Nanobody variants against a Boydwoodruffvirinae tail assembly chaperone

The starting design was a 123-residue nanobody that sat against a mostly helical surface of the tail assembly chaperone from Boydwoodruffvirinae, with CDR3 supplying most of the contact. All structures and binding effects described here were computed, and none was measured.

Target sequence: MAMSDQEEVRFYYRLVRELPEKERAYKEMLKNIRGLKGAEKDKASRKALPYGMEIGGMKETIKALKKKHKL

Starting nanobody: EVQLVESGGGLVQAGGSLRLFCAASGFTFSLYNMAWLRQAPGKRREWVATINSGGYTLYADSVKDRFTISRDNAKNTVSLQMNSLKPEDTAIYFCARAYFYGSSSDEAYYQYWGQGTQVTVSS

Predicted structure:
Amino acid sequence: MAMSDQEEVRFYYRLVRELPEKERAYKEMLKNIRGLKGAEKDKASRKALPYGMEIGGMKETIKALKKKHKL
Amino acid sequence: EVQLVESGGGLVQAGGSLRLFCAASGFTFSLYNMAWLRQAPGKRREWVATINSGGYTLYADSVKDRFTISRDNAKNTVSLQMNSLKPEDTAIYFCARAYFYGSSSDEAYYQYWGQGTQVTVSS
Repeated sequence: MAMSDQEEVRFYYRLVRELPEKERAYKEMLKNIRGLKGAEKDKASRKALPYGMEIGGMKETIKALKKKHKL
Repeated sequence: EVQLVESGGGLVQAGGSLRLFCAASGFTFSLYNMAWLRQAPGKRREWVATINSGGYTLYADSVKDRFTISRDNAKNTVSLQMNSLKPEDTAIYFCARAYFYGSSSDEAYYQYWGQGTQVTVSS
């Protein structure tokens, strides 16, 4: 089972709309981490890693879908 | 043609364990993010776990510390080890190829799906 071209285009626009808020939330996490020390900083950094990876993946997907569908 | 075929489902007693497998073909498996999702009767499909191309894993809170997602790039398989099973884990489990590493239950985040394998946990 695979998405149609029309469904992928809608997904592209959804990602473009969602990305700014996810980036804002992630920046706030990093700002809070900067104020931490030692074990608390290490724990918070590990918790934040998946969020950064997701944002990176969203950006790459937006780029790929834009190219594929000439958007 | 991309294909994902799940196996390993069945009936198991509460507290028991089960291992699911997903055989992948039709793409360069090692480069892609893979996920397990599940759909219980009368409920929407729920994200369970994700593993990226580099082996990093992410789990839903409801399965954390009980389930383990893994991949074997040599065999083009992704697996889900399920321990300490509960009746609420009863569902059809789907293997999916994700557009990116993440934790979404939204089906749009997954480009390809298997047909699913039934897991039933008896009390």

Residues are numbered sequentially along each chain, without an antibody numbering scheme. In CDR3, Tyr99 and Phe100 lay across the target helices, between them reaching target Phe11, Leu15, Met58 and Thr61. Binder Tyr101, with Tyr56 and Leu58 of CDR2, covered target Pro50 and Met53. Binder Asp106, Tyr109 and Gln111 made polar links to target Arg14, Glu18 and Glu8, respectively, while Tyr112 and framework Trp113 met the target's N-terminus. Each mutant carried one substitution in the nanobody and was compared with the parent, meaning the best design up to that point.

Asp106 to Gln, in CDR3, ranked worse than the parent. The aspartate had formed a salt bridge with target Arg14, and the mutant could not be placed reliably on the target. Glutamine can still form hydrogen bonds but has no negative charge, which suggests that the charge pairing mattered. Asp106 was kept.

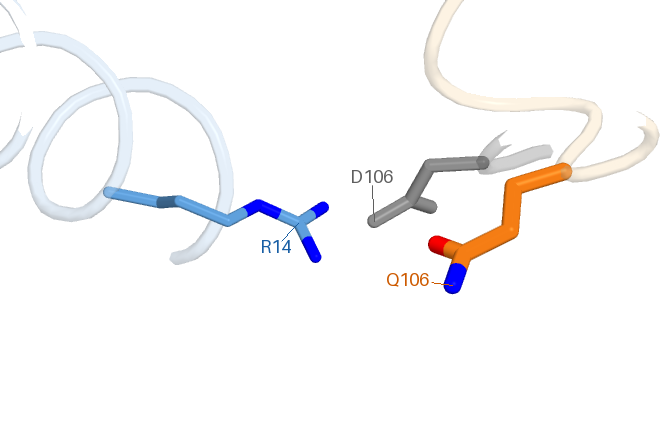
Asp106 to Gln beside target Arg14, with the old side chain in gray, the new one in orange and the target in blue. In every panel, a dashed line is a polar contact in that particular model; a bond that most other predictions lack is treated as absent in the text.

Ser103 to His, in CDR3, gave a predicted loss and was dropped. The serine had no consistent contact with the target, and the mutant's binding geometry was uncertain, so the contacts do not explain the result. A small residue may simply have suited this part of the loop.

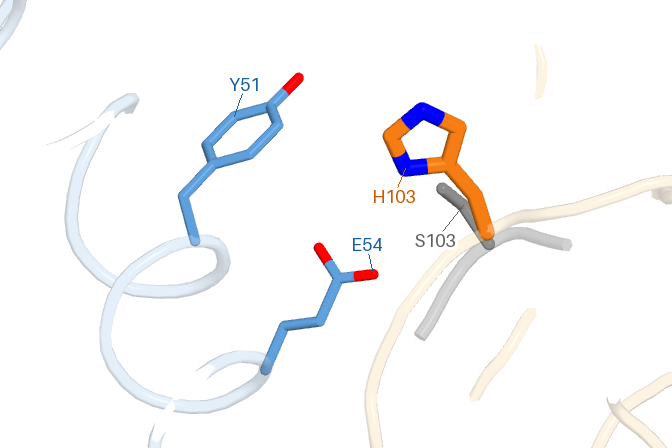
Ser103 to His, shown with target Tyr51 and Glu54.

Gly102 to His, in CDR3, outperformed the parent in silico. Glycine had only grazed target Glu54, whereas the histidine rested against it. A compact, polar ring plausibly added contact surface that was compatible with an acidic neighbor. This mutant became the parent.

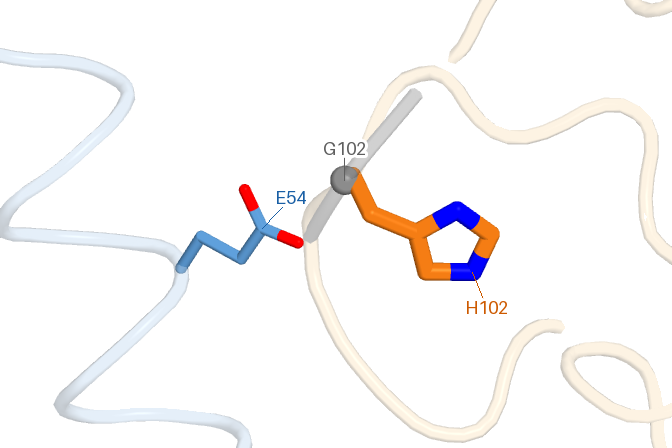
Gly102 to His next to target Glu54.

His102 to Lys, at the same CDR3 position, produced a large predicted loss. The histidine had lain against target Glu54, but no dependable arrangement emerged with lysine. A positive charge near a glutamate can look attractive, yet a long, flexible chain was apparently no substitute for the ring's fit. His102 stayed.

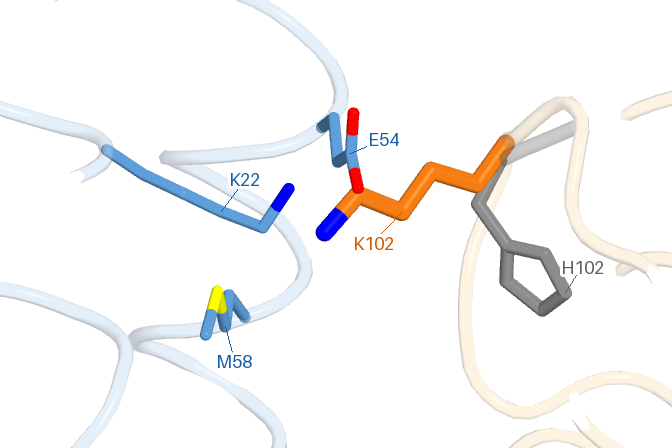
His102 to Lys, overlaid on the parent's pose, with target Lys22, Glu54 and Met58.

Ala108 to Leu, in CDR3, was predicted to be neutral. Alanine touched target Phe11, and leucine kept that contact while also reaching target Met3. There seemed to be room for a larger hydrophobic group, but the added contact brought no clear advantage, and the parent retained alanine.

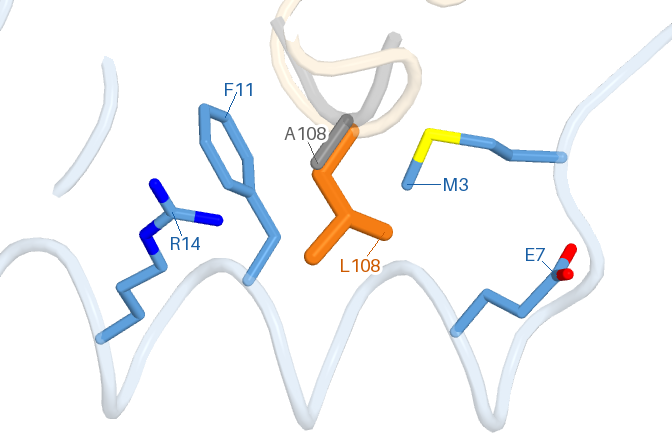
Ala108 to Leu among target Met3, Glu7, Phe11 and Arg14.

Phe100 to Tyr, in CDR3, ranked far worse and was discarded. The phenylalanine had nestled among target Leu15, Glu54, Gly57, Met58 and Thr61, while the mutant had no well-defined position on the target. Tyrosine adds only a hydroxyl, so the likely reading is that this snug, largely nonpolar site could not accommodate the extra length or polarity.

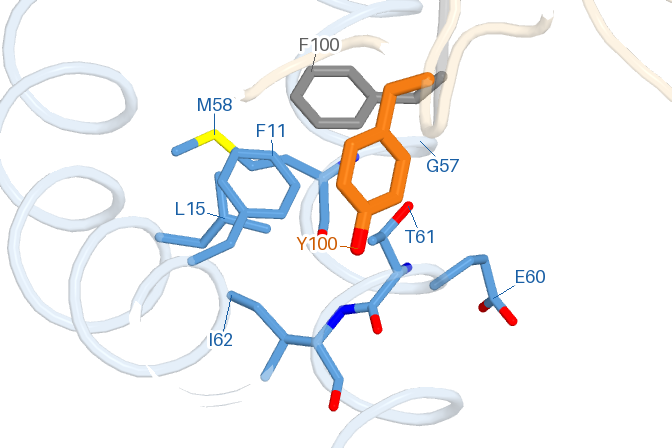
Phe100 to Tyr, overlaid on the parent's pose, with target residues including Phe11, Leu15, Gly57, Met58 and Thr61.

Tyr101 to Lys, in CDR3, was predicted to be strongly deleterious. The tyrosine had covered target Pro50 and Met53, and the lysine mutant could not be modelled in place with confidence. Proline and methionine offer a nonpolar surface that probably suited a flat ring much better than a charged chain. The parent was unchanged.

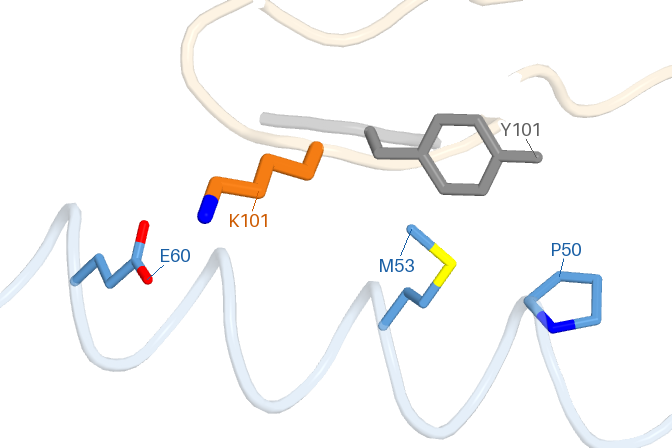
Tyr101 to Lys with target Pro50, Met53 and Glu60.

Tyr99 to Thr, in CDR3, underperformed in silico by a wide margin. The tyrosine had contacted target Met3, Glu8, Phe11 and Thr61, with a hydrogen bond to Glu8 and a backbone hydrogen bond to Thr61. How the mutant would sit was unclear. Threonine also has a hydroxyl but was presumably too short to span these residues, and Tyr99 was retained.

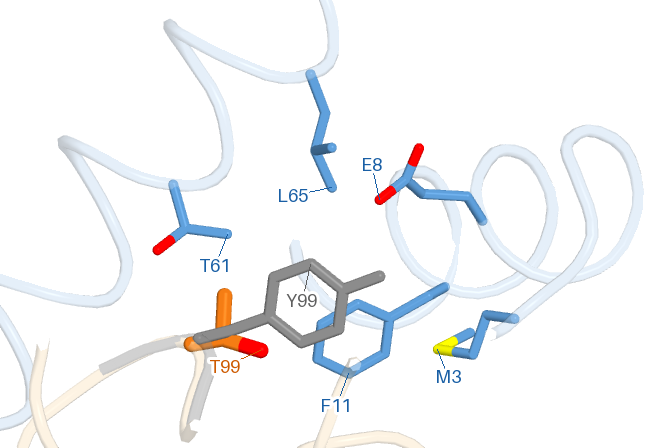
Tyr99 to Thr, overlaid on the parent's pose, with target Met3, Glu8, Phe11, Thr61 and Leu65.

Tyr110 to Lys, in CDR3, brought a large predicted loss and was not kept. The tyrosine had made only glancing contact with target Met3, too little to account for the result, and the mutant gave no trustworthy complex. One possibility is that the ring supported the shape of CDR3 from within the nanobody.

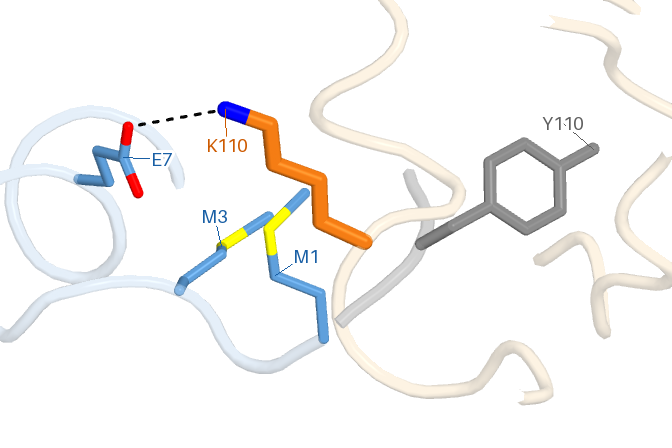
Tyr110 to Lys near target Met1, Met3 and Glu7.

Tyr101 to Phe, in CDR3, was predicted to be beneficial. Both rings lay against target Pro50 and Met53, so the partners did not change. Taken with the lysine result, this suggests that the patch favored a nonpolar ring and had no use for the hydroxyl, which can be costly to remove from water. Phe101 joined His102 in the new parent.

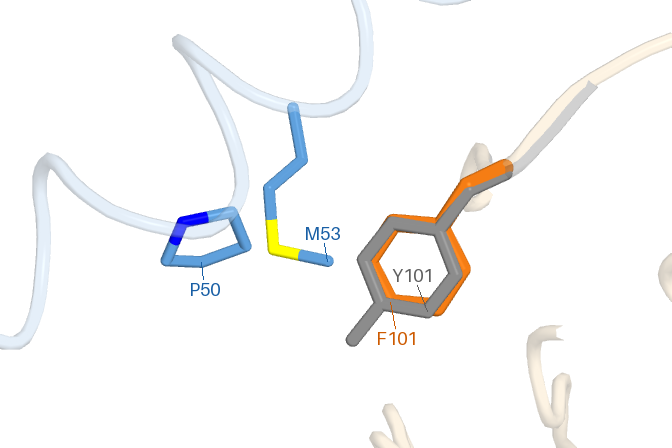
Tyr101 to Phe against target Pro50 and Met53.

Tyr56 to Trp, in CDR2, ranked about level with the parent. The tyrosine by now touched target Leu49 as well as Met53, and tryptophan met the same residues. Elsewhere, binder Gln111 gained a hydrogen bond between its backbone and that of target Met3, without a net benefit. Either aromatic side chain appeared adequate, and Tyr56 remained.

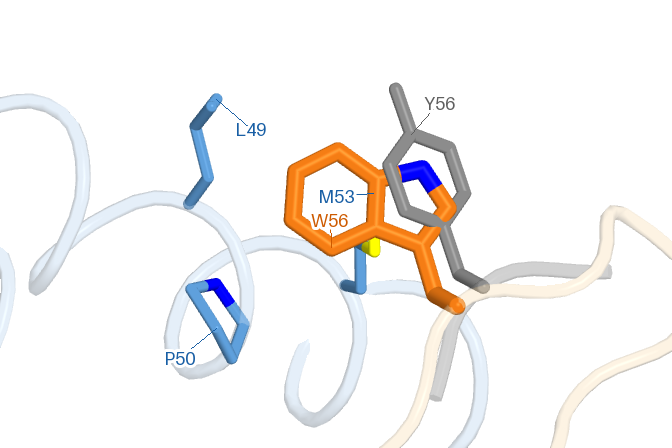
Tyr56 to Trp with target Leu49, Pro50 and Met53.

His102 to Tyr, in CDR3, ranked far worse. Histidine had sat against target Glu54, whereas the tyrosine mutant found no convincing placement. An aromatic ring alone was evidently not enough. Since glycine, lysine and tyrosine all trailed histidine, its particular size and polarity probably mattered, and it was kept.

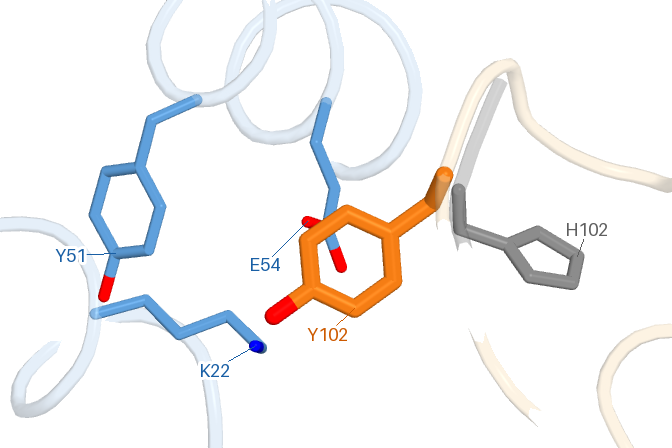
His102 to Tyr, overlaid on the parent's pose, with target Lys22, Tyr51 and Glu54.

Leu58 to Phe, in CDR2, underperformed the parent in silico. Both side chains touched target Pro50, so the contacts offer no direct explanation. The larger, more rigid ring may have fitted against the proline less comfortably than the branched leucine, which stayed in place.

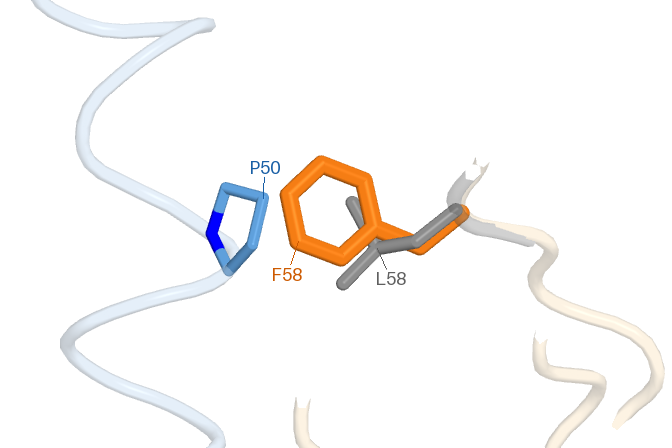
Leu58 to Phe beside target Pro50.

Tyr109 to Trp, in CDR3, was predicted to be highly deleterious and was set aside. The tyrosine had leaned on target Phe11 and Arg14 and hydrogen-bonded to target Glu18, while the mutant's placement was unreliable. Tryptophan is bulkier and holds its hydrogen-bond donor in a different position, so it probably could not reproduce that combination.

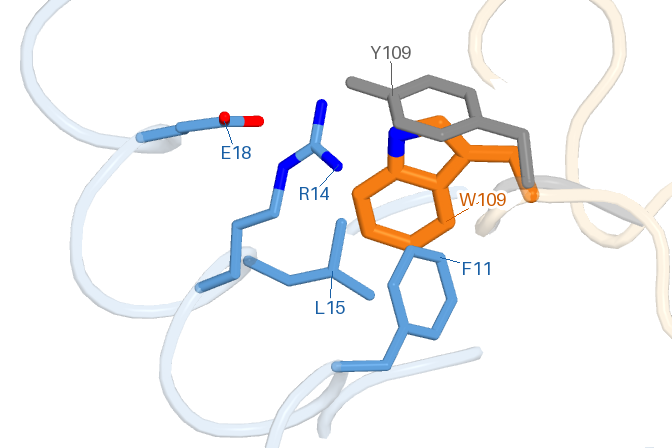
Tyr109 to Trp, overlaid on the parent's pose, with target Phe11, Arg14, Leu15 and Glu18.

Asn33 to Thr, in CDR1, yielded a predicted gain. Neither residue made lasting contact with the target, so the interface contacts do not account for it. An indirect effect on how the binding loops were supported is possible. Thr33 was carried forward alongside Phe101 and His102.

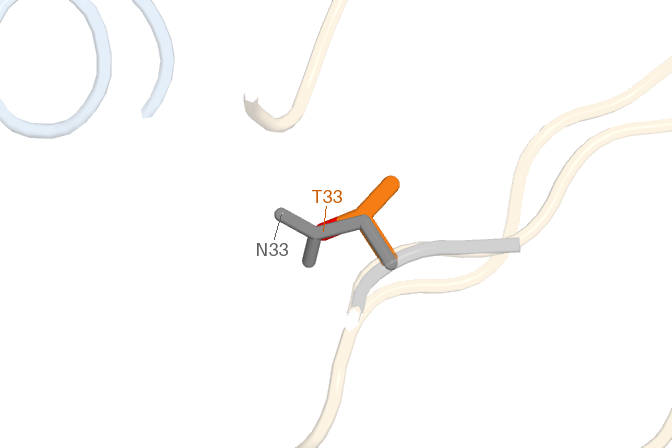
Asn33 to Thr, with no target residue near enough to be drawn.

Phe100 to Ile, in CDR3, led to a large predicted loss. In this parent the ring touched target Phe11 in addition to Leu15, Glu54, Gly57, Met58 and Thr61, and the mutant could not be positioned with any certainty. Isoleucine is hydrophobic too, but shorter and branched. Together with the tyrosine result, this points to a site matched to the shape of phenylalanine, which was retained.

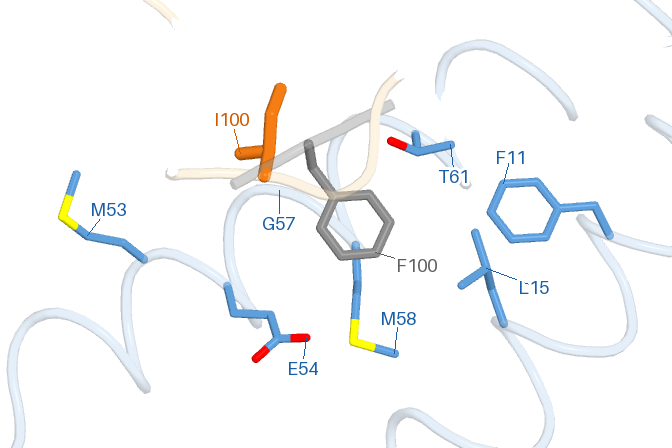
Phe100 to Ile among target Phe11, Leu15, Met53, Glu54, Gly57, Met58 and Thr61.

Tyr112 to Arg, at the end of CDR3, left the ranking essentially unchanged. Both residues rested against target Ala2. That such different side chains served about equally suggests that this peripheral contact demanded little specific chemistry. The substitution was not adopted.

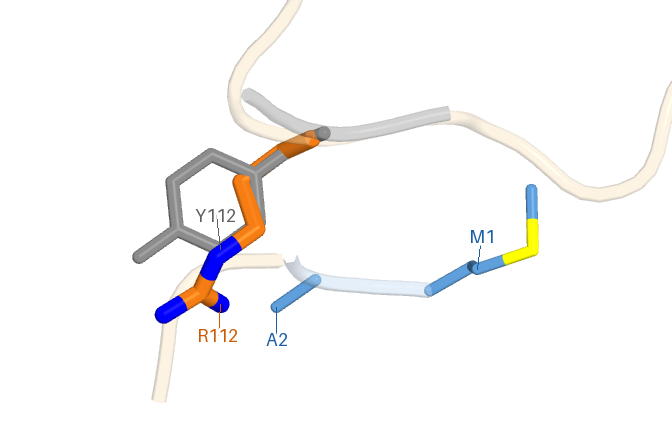
Tyr112 to Arg near target Met1 and Ala2.

The best design overall combined Asn33 to Thr, Tyr101 to Phe and Gly102 to His. It ranked far better than the starting design in silico, and its interface was predicted with moderate confidence.

Final nanobody: EVQLVESGGGLVQAGGSLRLFCAASGFTFSLYTMAWLRQAPGKRREWVATINSGGYTLYADSVKDRFTISRDNAKNTVSLQMNSLKPEDTAIYFCARAYFFHSSSDEAYYQYWGQGTQVTVSS

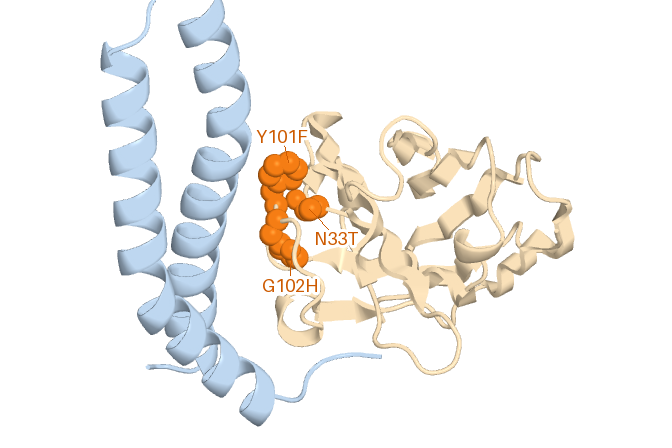
The whole final complex, with the target in pale blue, the binder in pale orange and the side chains that differ from the start as orange spheres.

Against this target, the predictions favored an interface carried by closely fitted CDR3 rings. These were Tyr99 spanning target Met3, Glu8, Phe11 and Thr61, Phe100 in the site around target Leu15 and Met58, and Tyr109 lying by target Phe11 and Arg14 while bonding to Glu18. They also favored a nonpolar ring at binder position 101 over target Pro50 and Met53, histidine at 102 against target Glu54, and a negative charge at 106 opposite target Arg14. Among the binder residues compared, Leu58 was preferred, as were Thr33, Ser103 and Tyr110 despite their having little or no target contact. Binder positions 56, 108 and 112 each tolerated the replacement tried, without gain.

The predictions argued against lysine at binder positions 101, 102 or 110, against removing the charge at 106, and against extra bulk at 58 or 103. They also strongly disfavored replacing the rings at 99 and 100 with short branched side chains, or making seemingly conservative swaps to larger aromatic residues at 100, 102 and 109.